Scientist: The target is an ABM domain-containing protein from Alphaproteobacteria, possibly just one domain of it, and the binder is a 77-residue minibinder.

Target sequence: MQQDAVIEWAPFRTKPGVTAEAVIAAADEVQKDFLAHQPGFVSRELLRGGDGEWTDLVVWESRAAVDAAMQKVADDPVCGRYFSLMDMGEHRTAAYSCLGG

Starting design: SLTTEELIEKAKEFLKDIPDKEKKEKVIADAKKAVKESGAKKVNEKVLKEIADVFFNEYGEAGKVQFKQAIKPLLAQ

Structure prediction before any mutation:
Amino acid sequence: MQQDAVIEWAPFRTKPGVTAEAVIAAADEVQKDFLAHQPGFVSRELLRGGDGEWTDLVVWESRAAVDAAMQKVADDPVCGRYFSLMDMGEHRTAAYSCLGG
Amino acid sequence: SLTTEELIEKAKEFLKDIPDKEKKEKVIADAKKAVKESGAKKVNEKVLKEIADVFFNEYGEAGKVQFKQAIKPLLAQ
């Protein structure tokens, strides 16, 4: 039986003084050095909103895939550098099952 | 090694520049409760997980990650 894809929706704001260039560079490192190696990773879009507003939109093959990746995030130094740019009070994450279009 | 008292003091230092005084006080109170209920004098894996979860509940993955990264060098000593 085919598992539903999962969409991770993670809006955040950055700490004062963090440049868009720094966010983009750190996000690229996360994609290349972490996400691309995770079983079940499908795609990632880094979305930019208003001043200091960002959202990660990540597609995974399954709930198990996103759960497994989330268990590794806190201990991964590349992810750590990325999350350190965020105002920790302004970061949220949610995962949604994709039931079709 | 790191004592549970030192871990609480590091958590306070980590939060010093974060606004929302009531949220910070709740996080520290919950962390102290987890330490007290553990009975541990020295930081162990269970205490770390419980306090990291306290940070996750109030500040999400960024809070959990940033706290763990702040204490990681202290755990290597």

Where do they meet?

Colleague: On a helical stretch of the target from M70 to S84, and the following loop with M86, M88, G89 and H91. The binder's fourth helix makes most of the contacts, while its first and third helices reach the target's M88. Every structure and every judgment about binding here is predicted by computation, not measured.

Scientist: The starting design is our running best. Take the binder mutations E61->Y, Q66->E and Q69->Y. E61 lies against the target's M70, F83 and H91, near the like-charged E8. Q66 hydrogen-bonds to the backbone of F83 and M86, and Q69 grazes A74 and G80. What happens?

Colleague: The variant underperforms in silico and has no reliable pose. Glutamate cannot donate hydrogen bonds as glutamine does, so Q66->E is a suspect, though three changes came together.

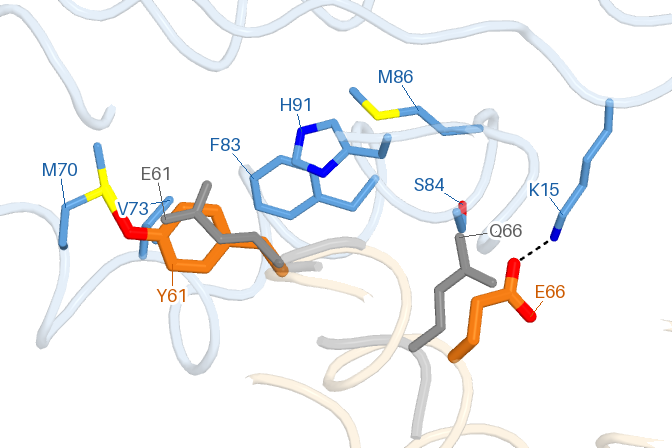
E61->Y and Q66->E near target M70, F83, M86 and H91, with old side chains gray, new ones orange and target residues blue. Each close-up shows one of several predicted models, with close polar atoms joined by dashes; the text counts only contacts that most of the models share.

Scientist: What about I18->L, V65->A and Q69->M? I18 rests on the target's M88, V65 on F83, and Q69 only skims the surface.

Colleague: In silico this underperforms, and its placement is uncertain. Alanine may be too small to cover F83 as valine does.

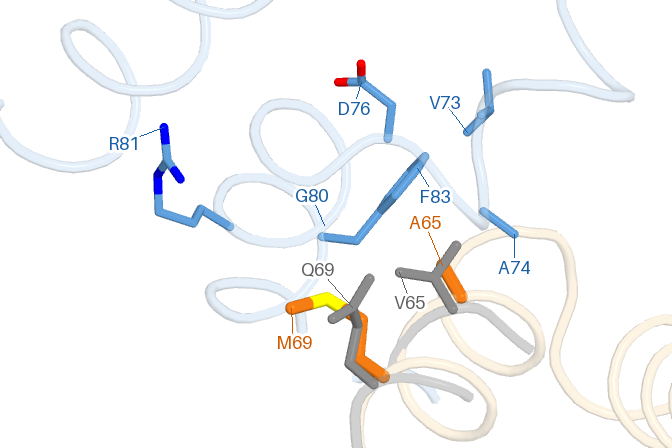
V65->A and Q69->M beside target V73, A74, G80 and F83.

Scientist: Next are Y59->M, G60->Y and A62->L. Y59 contacts the target's M88 and G89, and G60 brushes H91. A62 nestles among M86, M88 and H91, with a backbone hydrogen bond to H91.

Colleague: The variant underperforms in silico, with no dependable binding mode. Larger side chains at 60 and 62 could crowd the target's loop.

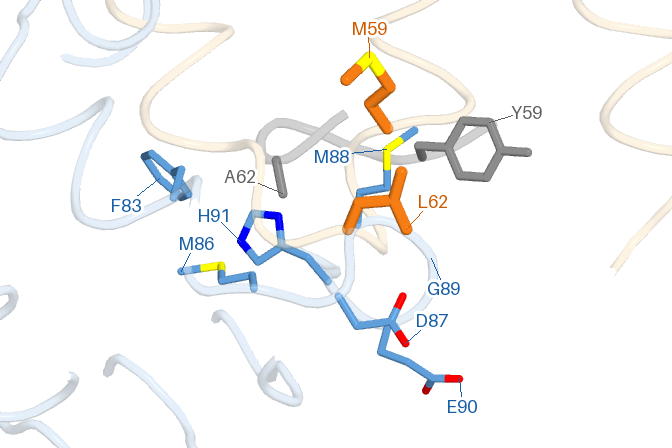
A62->L and Y59->M overlaid on the running best's pose, near target F83, M86, M88 and H91.

Scientist: And F14->N with E61->Q? F14 leans on the target's M88, and E61 is the acid near E8.

Colleague: It ties with the running best in silico, so neither mutation is kept. Q61 hydrogen-bonds to the backbone of M70 and contacts M70, V73 and F83. N14 hardly reaches M88, and the binder's A62 loses that contact. Removing the charge may help about as much as the lost packing hurts.

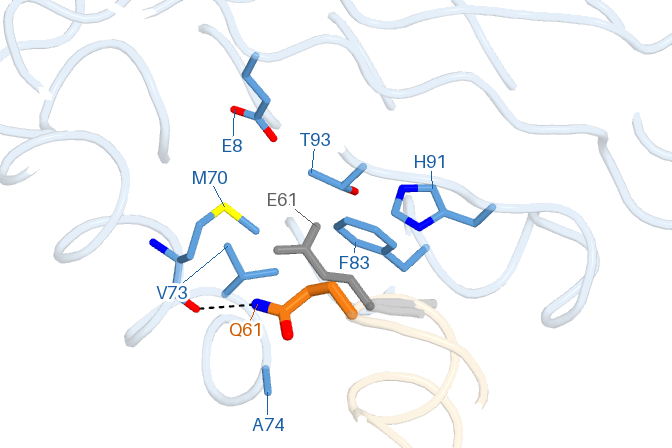
E61->Q among target E8, M70, V73, F83 and H91.

Scientist: Consider L15->Y, Q66->M and K68->W. L15 is just within reach of the target's M88, and Q66 has its backbone partners. K68 lies on A74 and forms a salt bridge with D75.

Colleague: That combination underperforms in silico and yields no trustworthy pose. Methionine and tryptophan cannot reproduce those polar interactions, which may explain it.

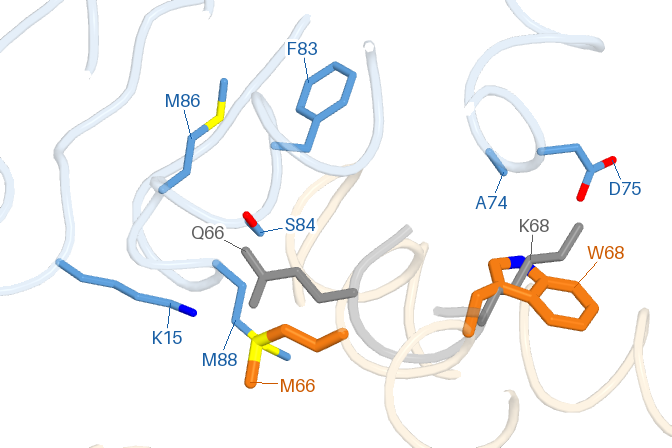
Q66->M and K68->W overlaid on the running best's pose, near target A74, D75, F83 and M86.

Scientist: How about F55->Y, E61->L and K68->R? F55 sits against the target's M88, E61 against M70, F83 and H91, and K68 pairs with D75.

Colleague: In silico it is about level, so the running best stays. L61 meets V73 and F83 but not M70 or H91. R68 keeps the salt bridge without the A74 contact, and Y55 only grazes M88. Losing the acid may again be offset by thinner packing.

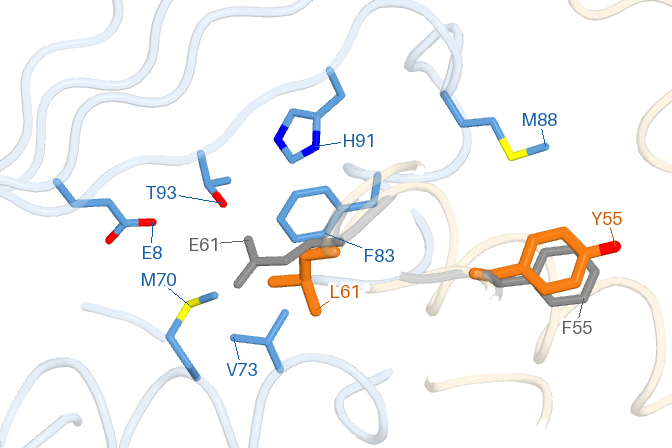
E61->L and F55->Y with target M70, V73, F83 and M88.

Scientist: What if F55->L, at that M88 contact, comes with Q66->Y, where glutamine bonds to the target's backbone and touches S84?

Colleague: The pair underperforms in silico, leaving the pose unresolved. Tyrosine probably cannot place a donor where the glutamine amide does, though F55->L could contribute.

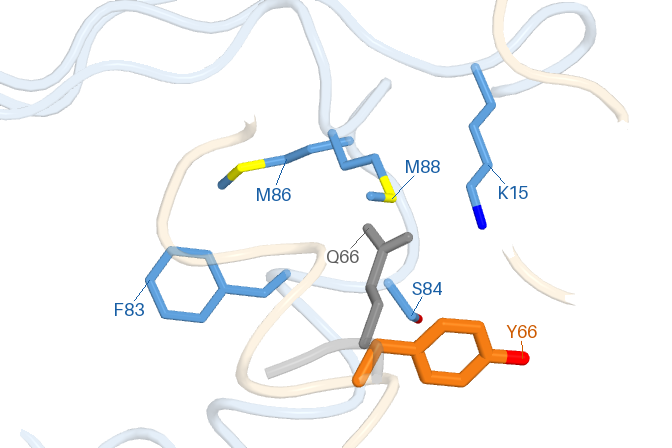
Q66->Y overlaid on the running best's pose, beside target F83, S84 and M86.

Scientist: Then Y59->Q, E61->D and A62->S? Y59 covers the target's M88 and G89, while E61 and A62 both touch H91.

Colleague: This variant underperforms in silico, without a convincing pose. It plausibly makes a largely greasy contact too polar while keeping a negative charge near E8.

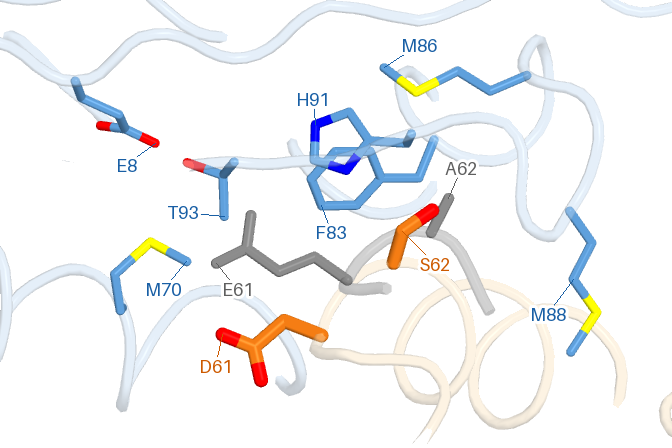
A62->S and E61->D near target E8, F83, M88 and H91.

Scientist: Take G63->N and Q66->F. G63 has slight contact with the target's M88, and Q66 bonds to F83 and M86.

Colleague: They underperform in silico, and no clear pose emerges. Phenylalanine has no side-chain donor, which fits the idea that the amide at 66 matters, though it is never replaced alone.

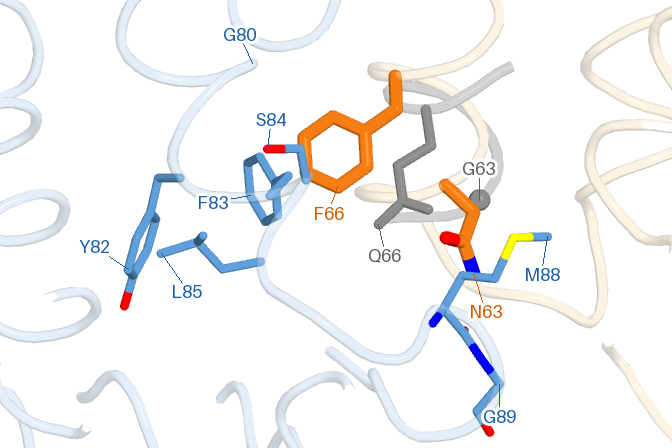
Q66->F and G63->N overlaid on the running best's pose, near target F83, S84 and M88.

Scientist: What about Y59->F, E61->F and Q69->Y? Y59 is on the target's M88 and G89, E61 on M70, F83 and H91, and Q69 scarcely meets A74 and G80.

Colleague: This outperforms in silico by a wide margin and becomes the running best. F61 fits against M70, V73, F83 and H91, while Y69 lies across P77, G80 and R81. F59 keeps M88 and makes a backbone hydrogen bond with G89. The binder's A62 trades M86 and M88 for F83.

I infer that F61 removes the repulsion while filling a hydrophobic patch, and that Y69 suits the flat surface a glycine leaves on a helix. No single mutation can take the credit. Q69->Y also appears in the first variant, so it is not enough in every setting.

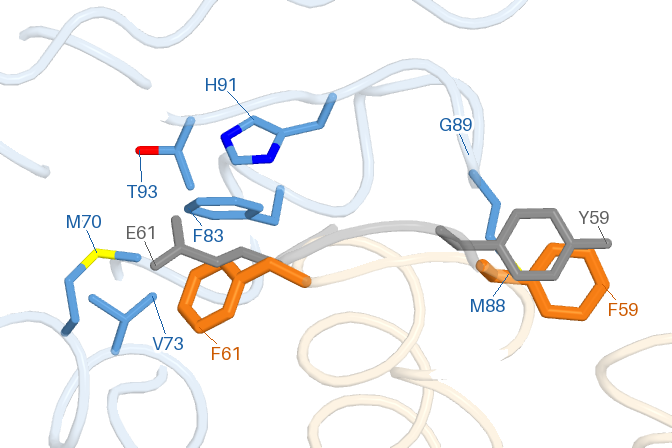
E61->F and Y59->F against target M70, V73, F83, M88 and H91.

Scientist: From there, N44->T, F56->M and G60->S? None of those binder residues has a lasting target contact.

Colleague: The variant underperforms heavily in silico, and the pose becomes uncertain. The contacts don't explain it, although an effect on the binder's own fold is possible.

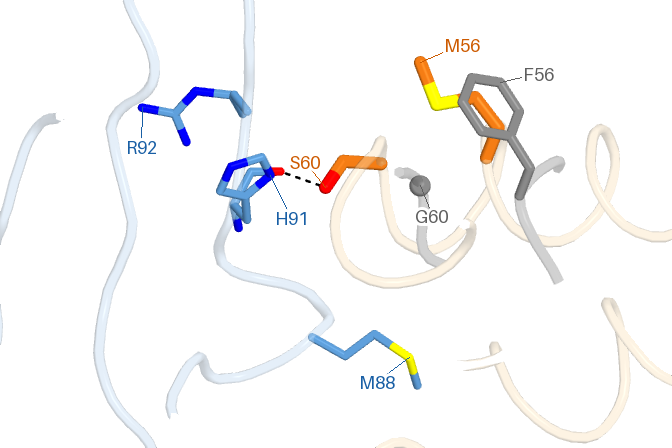
G60->S and F56->M near target M88, H91 and R92.

Scientist: And F61->Y with Y69->H? F61 occupies the target's patch around V73 and F83, and Y69 spans P77, G80 and R81.

Colleague: In silico it underperforms the running best. Y61 keeps the packing, adds T93 and hydrogen-bonds to E8, but H69 touches only G80. The binder's A62 shifts from F83 to M86 and M88, Q66 stops packing against F83, and K64 gains A74. The smaller ring at 69 seems the likelier cost, though the hydroxyl at 61 may not be harmless.

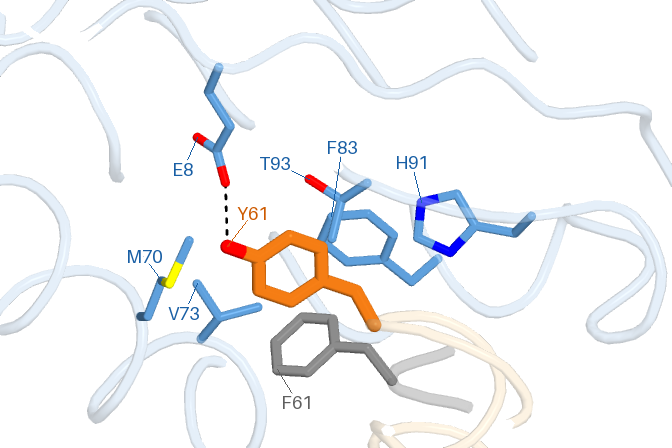
F61->Y among target E8, M70, V73, F83, H91 and T93.

Scientist: Next, I18->E and E37->K. I18 contacts the target's M88, and E37 has no regular partner on the target.

Colleague: The pair outperforms in silico, and both mutations carry forward. E18 only brushes M88, K37 makes no stable contact, and the binder's A62 regains M88. That hardly accounts for the gain, but it suggests a hydrophobic residue at 18 is dispensable.

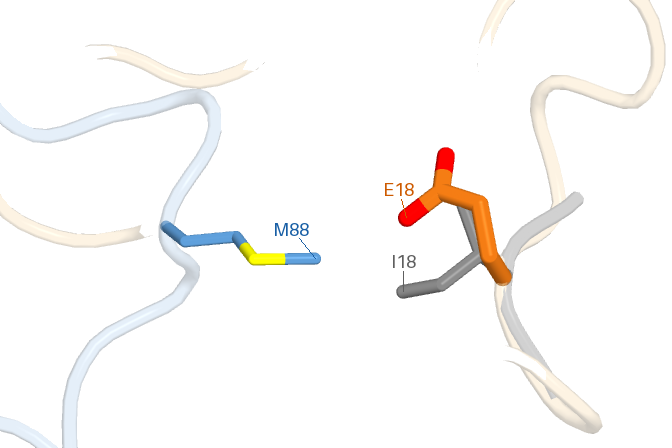
I18->E next to target M88.

Scientist: What of G63->V, K64->R and Y69->M? G63 and K64 lightly touch the target's M88 and A74, respectively, while Y69 covers P77, G80 and R81.

Colleague: That underperforms by a long way in silico, with no credible pose. Flexible methionine may be a poor substitute for a flat ring, and valine may crowd position 63.

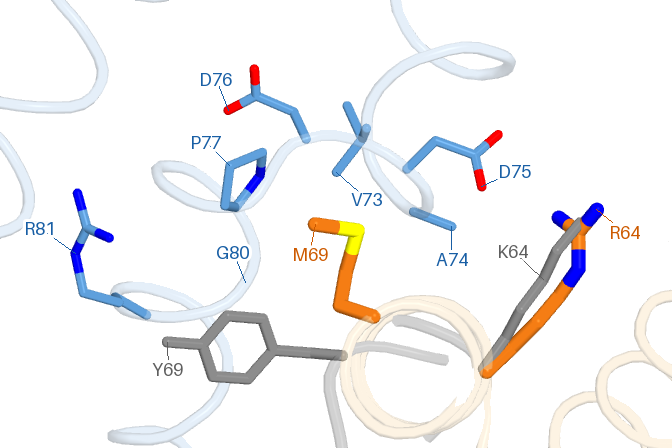
Y69->M and K64->R overlaid on the running best's pose, near target A74, P77, G80 and R81.

Scientist: Suppose A62->L joins Y69->L. A62 is tucked against the target's F83, M88 and H91, and Y69 lies over G80 and its neighbors.

Colleague: In silico the variant underperforms badly, and its position is ill defined. Leucine is probably too bulky at 62 and lacks the broad face of tyrosine at 69.

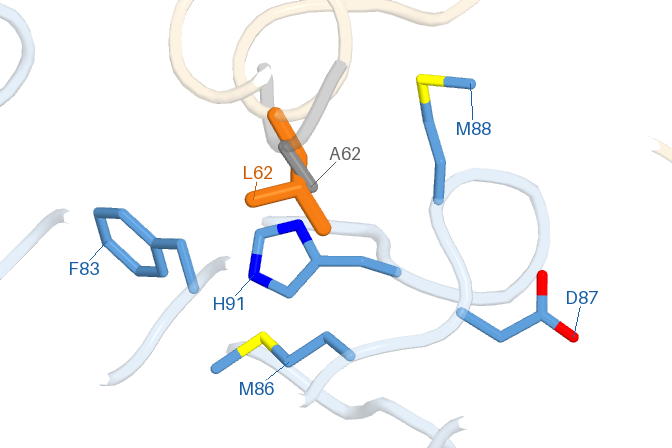
A62->L beside target F83, M86, M88 and H91.

Scientist: How about F59->E, K64->R and K72->R? F59 rests on the target's M88, K64 skims A74, and K72 hydrogen-bonds to the backbone of D75.

Colleague: It underperforms sharply in silico, with no settled pose. Replacing a ring against methionine with a charge is the most drastic change, but the arginines cannot be cleared.

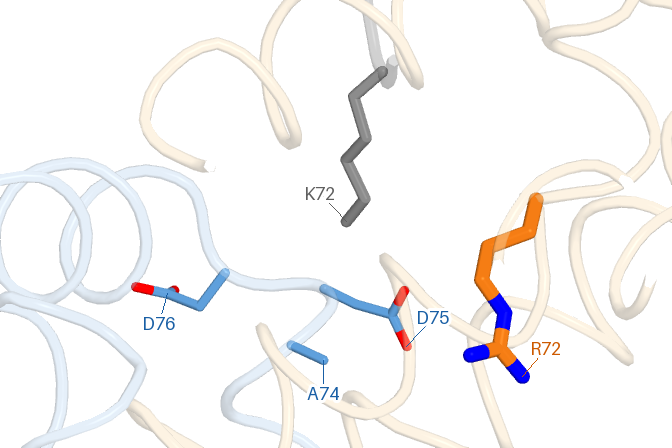
K72->R overlaid on the running best's pose, near target A74, D75 and D76.

Scientist: And I51->V, F56->M and G60->S? None of the three holds a consistent contact with the target.

Colleague: This variant outperforms in silico and is the new running best. S60 hydrogen-bonds to the backbone of the target's M88 and touches H91, while V51 and M56 still make no lasting contact. The binder's A62 gains a backbone hydrogen bond to H91 but loses M88, and K72 loses its backbone bond to D75. Serine may help secure the target's loop.

F56->M and G60->S also appear in the poor variant with N44->T. That casts suspicion on N44->T, but I51->V and the changes at 18 and 37 also separate the two.

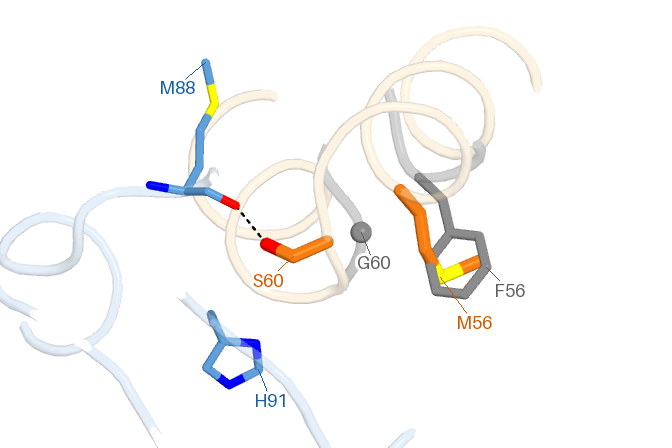
G60->S and F56->M near target M88 and H91.

Scientist: What about F61->L, A62->G and K72->H? F61 contacts the target's M70, V73, F83 and H91, A62 meets F83 and H91, and K72 now forms a salt bridge with D75.

Colleague: The variant underperforms severely in silico and has no reliable pose. Leucine covers less than phenylalanine, glycine can loosen a helix, and histidine is mostly uncharged, so all three may contribute.

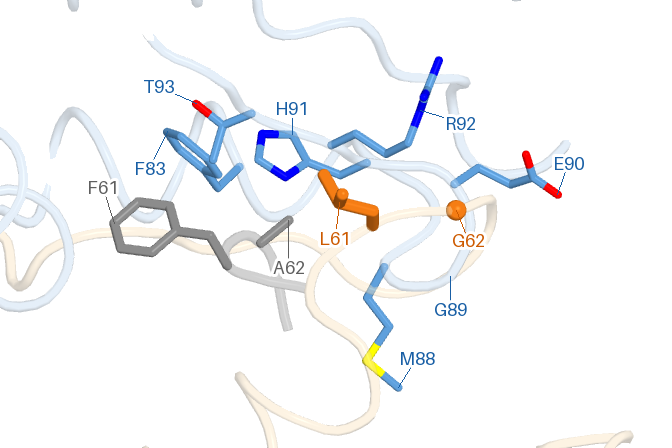
F61->L and A62->G overlaid on the running best's pose, near target F83, M88 and H91.

Scientist: Which design is best overall?

Colleague: The one carrying I18->E, E37->K, I51->V, F56->M, Y59->F, G60->S, E61->F and Q69->Y. It far outperforms the starting design in silico, and its interface is predicted with confidence.

Final design: SLTTEELIEKAKEFLKDEPDKEKKEKVIADAKKAVKKSGAKKVNEKVLKEVADVFMNEFSFAGKVQFKYAIKPLLAQ

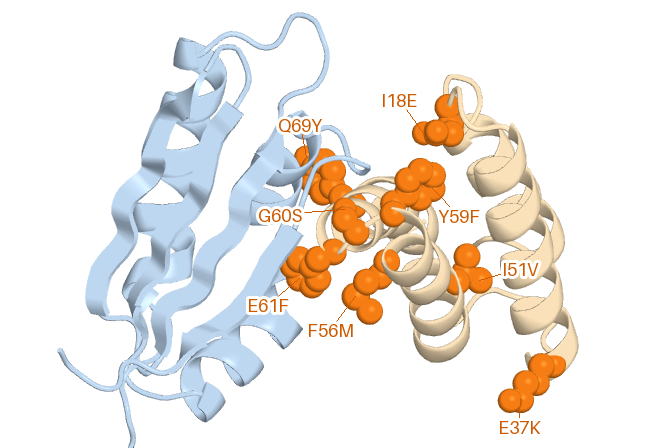
The whole final complex, with the target pale blue, the binder pale orange and side chains that differ from the start as orange spheres.

Scientist: So what does this target want from a binder?

Colleague: The predictions favor aromatic rings on the fourth helix: F61 against the target's M70, V73, F83 and H91, and Y69 over P77, G80 and R81. Between them, they favor a small A62 by H91, a hydrophobic V65 on V73, A74 and F83, and the amide of Q66 bonding to the backbone of F83 and M86. On one flank, the binder's F14 and F59 cover M88 while S60 bonds to its backbone. On the other, the positive K68 and K72 pair with D75.

They argue against an acid at binder position 61 near the target's E8, replacing A62 or Q66, putting a polar side chain at 59, or giving up tyrosine at 69. Because every variant combines mutations, each of these preferences is an inference.